# Shaping a minibinder against a Lactococcus flavodoxin domain

The target was a flavodoxin domain-containing protein from Lactococcus.

Target sequence: MNTLIAYAGKTGNTTKCARRLAIRLKNVTLIDLNVEEVSPKDFDAVIVASPVYSHKFERSVQIFLRTYQNILENKLFAAFVTMV

Starting minibinder: MTLAEALRALAEALEQVEELAEERGGLARASITIVDDDGEWVPIKAQGRDREAIRELAEVILEEAEELEAS

Predicted complex (target, then binder):
Amino acid sequence: MNTLIAYAGKTGNTTKCARRLAIRLKNVTLIDLNVEEVSPKDFDAVIVASPVYSHKFERSVQIFLRTYQNILENKLFAAFVTMV
Amino acid sequence: MTLAEALRALAEALEQVEELAEERGGLARASITIVDDDGEWVPIKAQGRDREAIRELAEVILEEAEELEAS
């Protein structure tokens, strides 16, 4: 199973969480959405991690989810938030 | 909400998706809302159809949460 972990590296807690999960999972591609663009198309599983601002995902995460919603809607997908 | 609490909630959401996918025989979705110490609602979402893949992911996430709690 190849896994994409896509996160917003704006806060240290989100980055730390994403890195810890990436160490635990096999076959992981770890992408900071504030630095790189990635398509989820060829991944078996997609995890999205974001800080929360006023009950919203961070902007780069929102753009990623909107851009790829048709691909993501039928995948193994999980999204979670971290608080600062 | 601690990182360990967030990861436990994510694993729980995935476990719910595994159960629903078995019952439905297809894609299932689950959401869990956690109320933090400030009374704010924190959403966690999961979905999937392949029970073995869902279970594998949930197990890894739960293990990480347990290690954080033990450290």

All structures and binding effects described here were predicted by computation, and none was measured.

## The helices and the second strand

The first variant changed binder Leu3 to Ala in the first helix and Glu63 to Ala in the second. Leu3 had rested against target Cys17, while Glu63 had grazed target Arg24. The modelled interaction got stronger, and this variant became the template, the design on which further mutations were made. Ala3 only brushed Cys17, but Ala63 made a backbone hydrogen bond to Arg24. Binder Leu10 and Leu14 reached target Ala78, while binder Leu57 left target Leu25. The helices may have settled more favorably, though neither mutation can be credited alone.

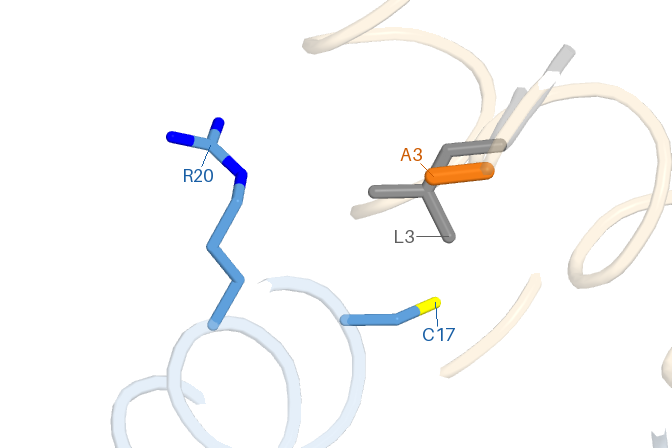
Leu3 to Ala beside target Cys17 and Arg20, with the old side chain gray, the new one orange and target residues blue. Here and below, any dashes link polar atoms that lie close in one sampled model; the text follows the consensus of the predictions, so the two can differ.

Next, Trp41 to Pro in the second strand was paired with Ala63 to Glu. Trp41 had lain against target His55 and made a backbone hydrogen bond to it, and Ala63 had its bond to target Arg24. The variant scored level with the template, which stayed. Pro41 had no lasting contact, while Glu63 formed a salt bridge with Arg24. Either both changes mattered little or they offset each other.

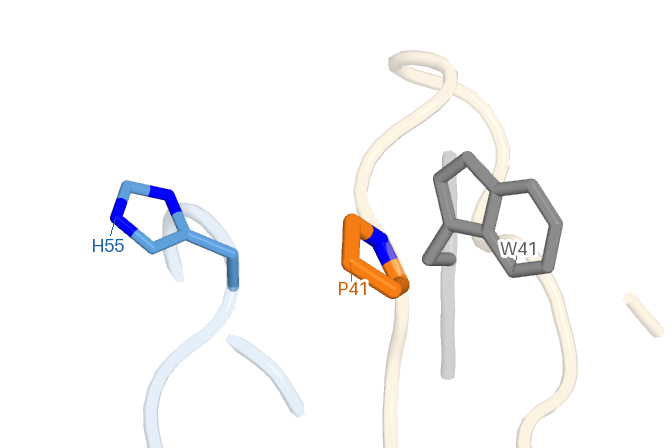
Trp41 to Pro beside target His55.

Gln47 to Trp, Ile54 to Val and Glu64 to Gln came together. On the second strand, Gln47 had hydrogen-bonded to the backbone of target Leu72, Glu73 and Lys75 and paired with Phe77. On the second helix, Ile54 had touched target Leu76, and Glu64 had formed salt bridges with target Arg20 and Arg24. The calculation strongly disfavored this variant and could not place it reliably. Losing glutamine's hydrogen bonds or glutamate's charge could explain that.

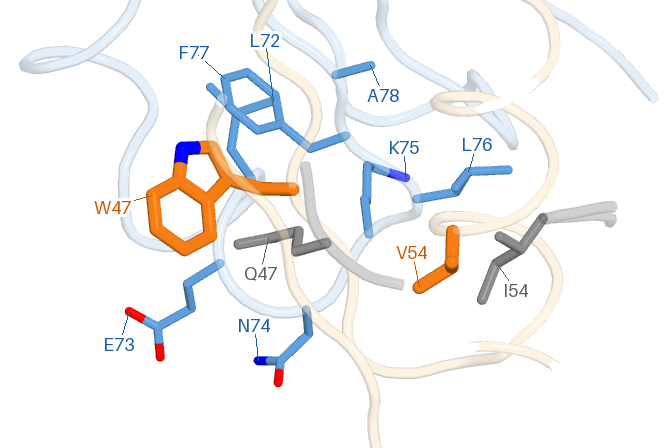
Gln47 to Trp and Ile54 to Val, laid onto the template's pose beside target Leu72 through Ala78.

Another variant combined Glu40 to Arg in the second strand with Ala53 to Tyr in the second helix. Glu40 had leaned on target His55, and Ala53 had skimmed target Met1 and Leu76. The predicted effect was large and negative. With no trustworthy model of the complex, charge reversal and crowding by the tyrosine ring both remained possible causes.

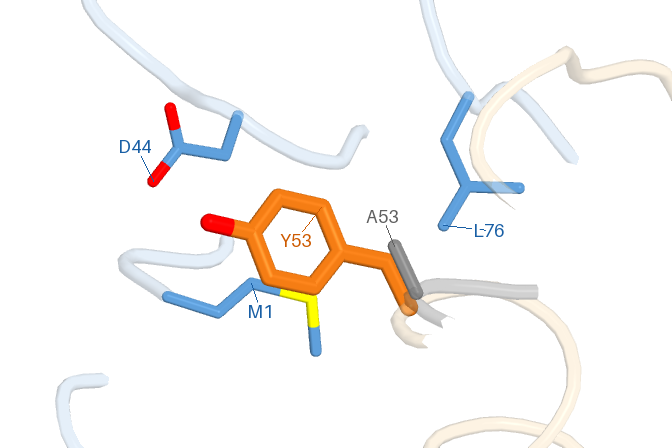
Ala53 to Tyr near target Met1, Asp44 and Leu76.

Ala3 to Pro was tested with Leu27 to Arg, in a loop. Both old residues had made only faint contact, Ala3 with target Cys17 and Leu27 with target Glu73 and Asn74. The variant scored below the template, and its placement was uncertain. Proline lacks a backbone NH and may have disturbed the first helix, but arginine could also have been responsible.

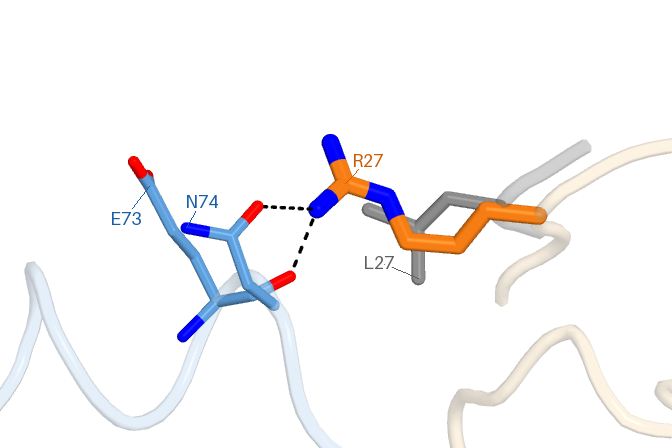
Leu27 to Arg near target Glu73 and Asn74.

## Around target Phe77, Arg24 and Glu73

Lys45 to Tyr altered a second-strand residue whose backbone was hydrogen-bonded to that of target Ala79. The predicted effect was neutral, so lysine stayed. Tyrosine kept the bond and laid its ring against target Phe77, but binder Leu14 lost target Ala78 and binder Arg29 lost its bond to target Glu73. These losses may have cancelled the gain.

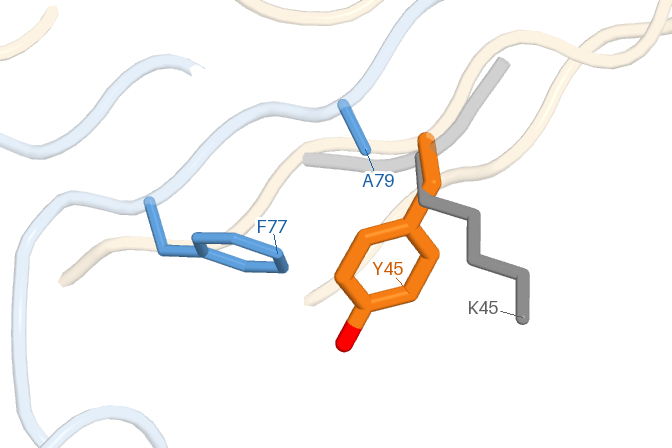
Lys45 to Tyr with target Phe77 and Ala79.

Near the end of the second helix, Glu67 to Ile replaced a salt-bridge partner of target Arg24. The modelled interaction hardly changed, and the template was retained. Isoleucine sat just within reach of target Arg20 and Arg24, and binder Leu57 regained target Leu25. This particular salt bridge appeared dispensable.

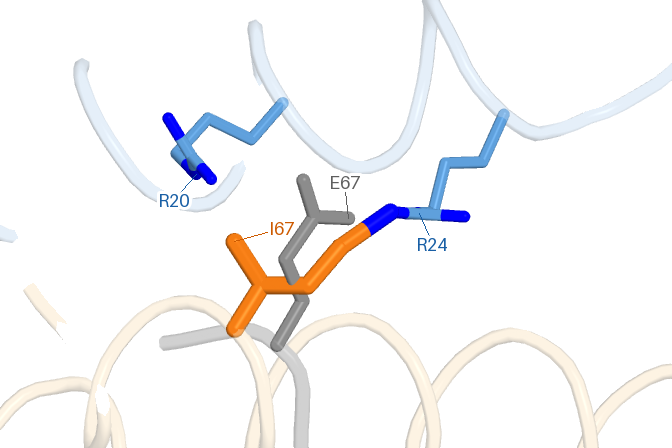
Glu67 to Ile beside target Arg20 and Arg24.

In the first strand, Arg29 to Lys accompanied Asp36 to Leu. Arg29 had donated a hydrogen bond to the backbone of target Glu73, and Asp36 had sat against target Met83. By the model, the variant was far less likely to bind, and no dependable arrangement emerged. Lysine's shorter reach or the loss of a polar residue at position 36 might have been the cause.

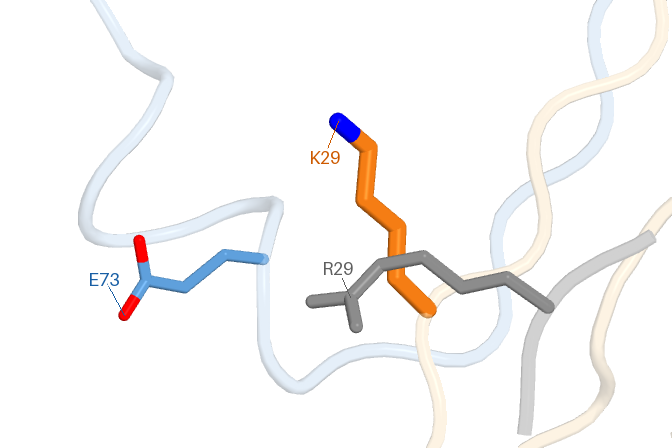
Arg29 to Lys, laid onto the template's pose near target Glu73.

## The strand pairing and its surroundings

Pro43 to Phe changed a second-strand residue that had only grazed target Val81. The calculation favored it, and it became the template. Phe43 formed a backbone hydrogen bond with Val81, and binder Trp41 formed another with target Met83. The first helix traded contacts with target Ala78 and Phe80 for Asn13 and Lys16. Replacing proline restores the NH needed for strand pairing, so the benefit may have owed more to the backbone than to the ring.

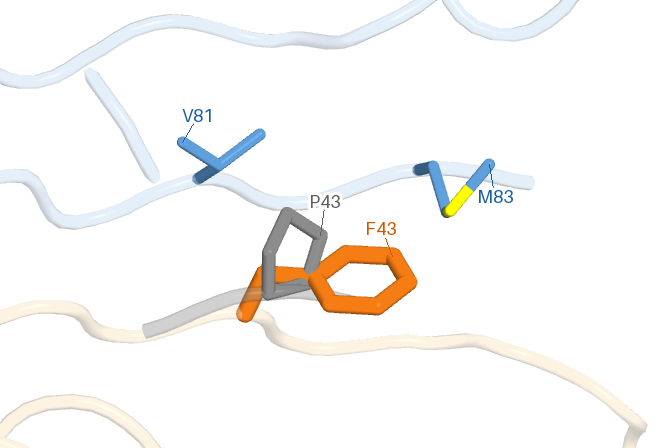
Pro43 to Phe alongside target Val81 and Met83.

Ala9 to His involved a first-helix position with no persistent target contact. It scored about even with the template and was not kept. Histidine found no partner either, suggesting that this position lay outside the interface.

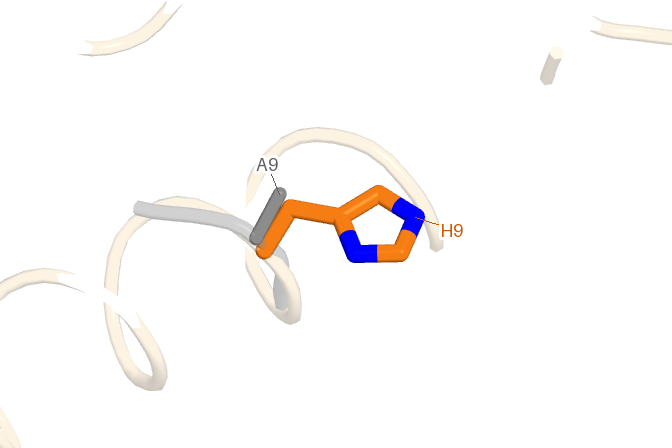
Ala9 to His, with no target residue close enough to draw.

Leu27 to Ala trimmed the loop side chain that had brushed target Glu73 and Asn74. The calculation showed no preference, and leucine remained. Those light contacts disappeared, as did the bond from binder Gln47 to target Lys75, while binder Ile54 met target Leu76. The leucine seemed to contribute little.

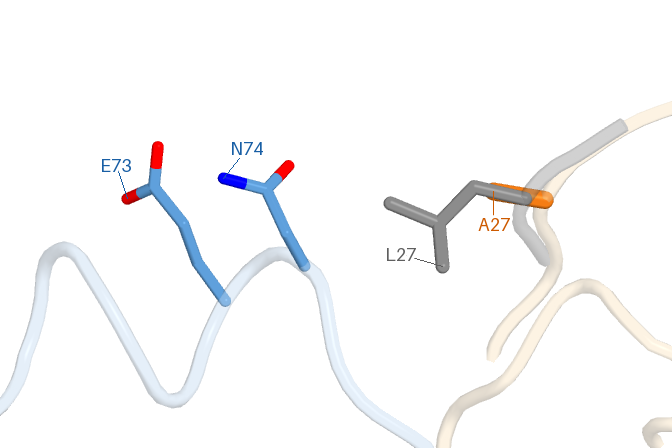
Leu27 to Ala near target Glu73 and Asn74.

Lys45 to Tyr was then tried on the template containing Phe43, where lysine still paired with target Ala79. This time the predicted effect was positive, and the mutation was carried forward. Tyrosine again kept the backbone bond and added contact with target Phe77, now without losses elsewhere. Perhaps the longer strand pairing held the binder steady enough to accommodate the ring.

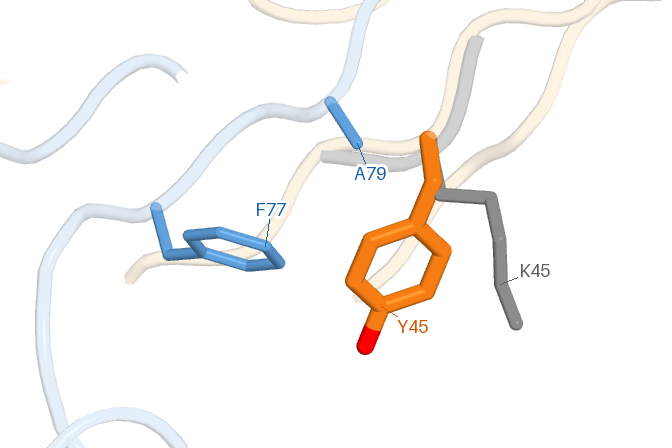
Lys45 to Tyr beside target Phe77 and Ala79.

## Facing the target helix

One variant joined Arg49 to Gln, Ala63 to Gly and Leu68 to Asp. Loop residue Arg49 had hydrogen-bonded to target Asn74, while in the second helix Ala63 had lightly touched target Arg24 and Leu68 had rested on target Arg20. It scored far below the template, without a credible bound structure. Glycine may have loosened the helix, or the lost contacts of arginine or leucine may have mattered. Offering Arg20 an acidic neighbor did not rescue the combination.

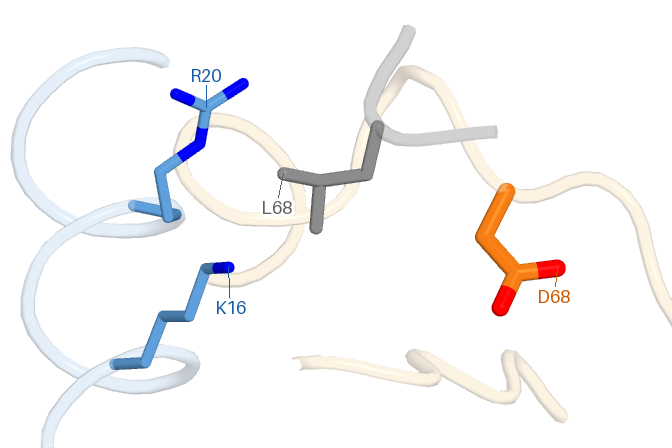
Leu68 to Asp, laid onto the template's pose near target Lys16 and Arg20.

Leu7 to Met swapped a first-helix side chain nestled against target Cys17 and Leu21. The modelled interaction got weaker, so leucine was kept. Methionine reached the same residues, but binder Ala3 lost target Lys16 and binder Glu64 lost target Leu21. Leucine's branched shape probably fitted better than a longer, more flexible chain.

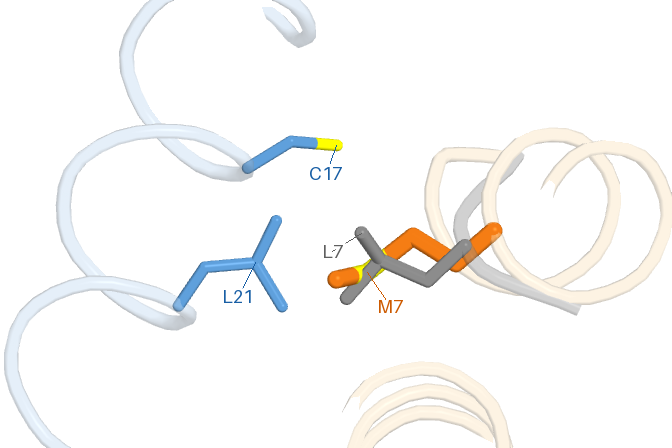
Leu7 to Met against target Cys17 and Leu21.

Next door, Ala6 to Ile enlarged a residue that had contacted target Phe80. The variant scored above the template and replaced it. Isoleucine kept Phe80 and also reached target Asn13 and Cys17, although binder Ile44 drew back from Phe80. The larger hydrophobic side chain likely filled space between the target's helix and strand.

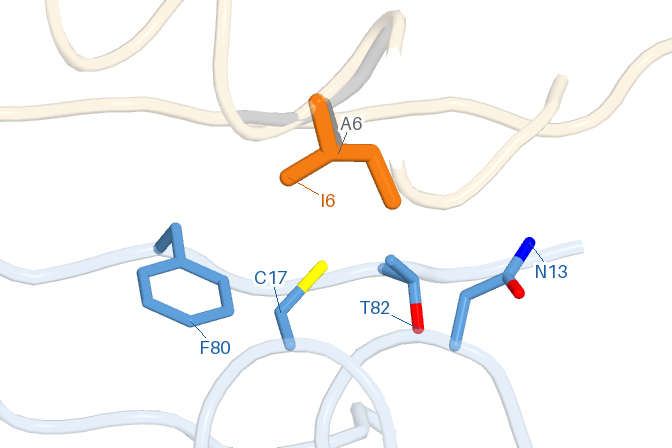
Ala6 to Ile among target Asn13, Cys17, Phe80 and Thr82.

## The edges of the interface

Binder Met1 to Pro, Ile44 to Val and Leu68 to Ile were made together. Met1 had a backbone hydrogen bond to target Asn13, Ile44 on the second strand had skimmed target Ala79 and Phe80, and Leu68 had lain against target Arg20. The variant was about as likely to bind, by the model, and was set aside. Pro1 and Ile68 preserved the old contacts, and Val44 settled against Phe80, so the interface apparently changed little.

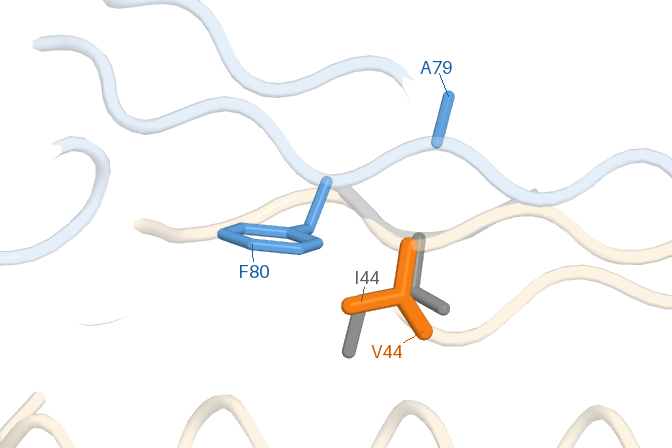
Ile44 to Val beside target Ala79 and Phe80.

Trp41 to Glu and Val42 to Ala were combined with Ala53 to Leu. Trp41 had met target Met83 through both packing and backbone pairing. Val42 had been in slight contact with target Val81 and Thr82, and Ala53 with target Met1 and Leu76. The calculation favored the variant, making it the template. Glu41 kept the backbone bond, Ala42 kept the light contacts, and Leu53 pressed against target Met1. That added hydrophobic contact was a plausible source of the gain, though it was never tested alone.

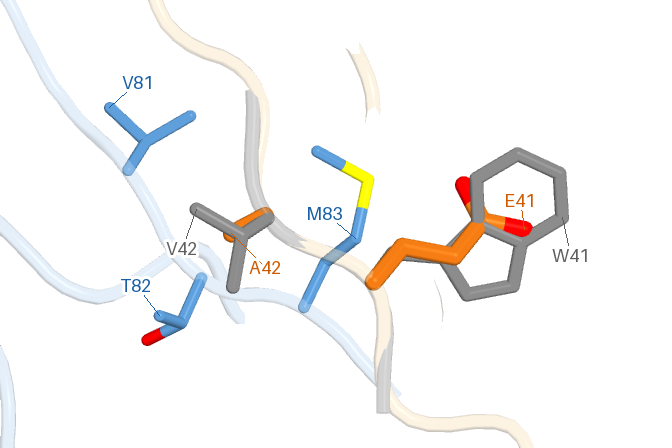
Trp41 to Glu and Val42 to Ala along target Val81, Thr82 and Met83.

Glu67 to Asp shortened a side chain that by now only grazed target Arg20 and Arg24. The predicted effect was negligible, and the template stood. Aspartate formed a salt bridge with Arg24, but as the isoleucine variant had suggested, a bridge from this position seemed to be worth little.

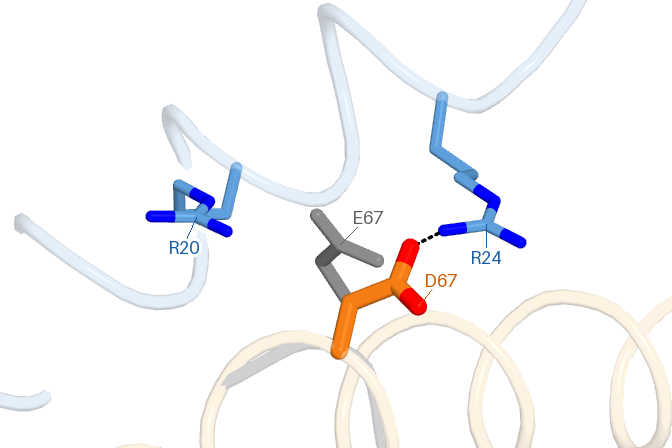
Glu67 to Asp beside target Arg20 and Arg24.

## What this target wants from a binder

The best design carried Leu3 to Ala, Ala6 to Ile, Trp41 to Glu, Val42 to Ala, Pro43 to Phe, Lys45 to Tyr, Ala53 to Leu and Glu63 to Ala. It scored far above the starting design, with a confidently predicted interface.

Final minibinder: MTAAEILRALAEALEQVEELAEERGGLARASITIVDDDGEEAFIYAQGRDRELIRELAEVILAEAEELEAS

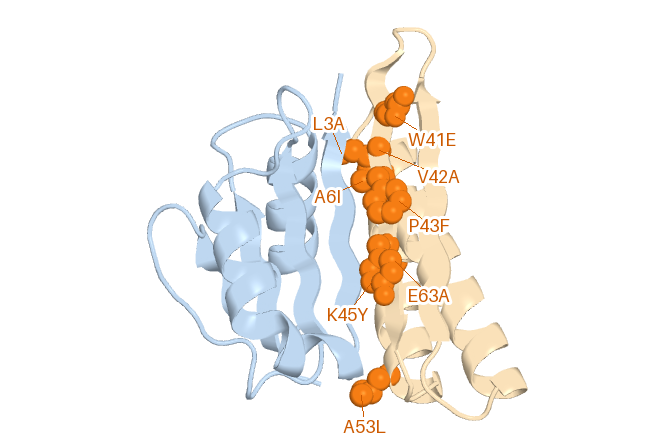
The final complex, with the target pale blue, the binder pale orange and side chains that differ from the start as orange spheres.

The predictions favored a binder strand whose positions 41, 43, 45 and 47 paired with the backbone of target Met83, Val81, Ala79 and Phe77. That meant avoiding proline at 43 and, once the pairing was extended, placing tyrosine at 45. Binder Gln47 also bonded to the backbone around target Glu73.

Beside the strand, the model preferred branched hydrophobic residues, with binder Ile6, Leu7, Leu10 and Ile61 covering target Cys17, Leu21 and Phe80. Binder Leu53 and Leu57 met target Met1, while acidic Glu64 engaged target Arg20 and Arg24, supported by an aliphatic residue at binder position 68. Binder positions 9 and 67 offered little gain.

Methionine at binder position 7 was disfavored on its own. So were combinations that removed Gln47 and Glu64, replaced Arg29 and Asp36, paired Arg40 with Tyr53 or Pro3 with Arg27, or introduced Gln49, Gly63 and Asp68, although the blame within each group remained unresolved.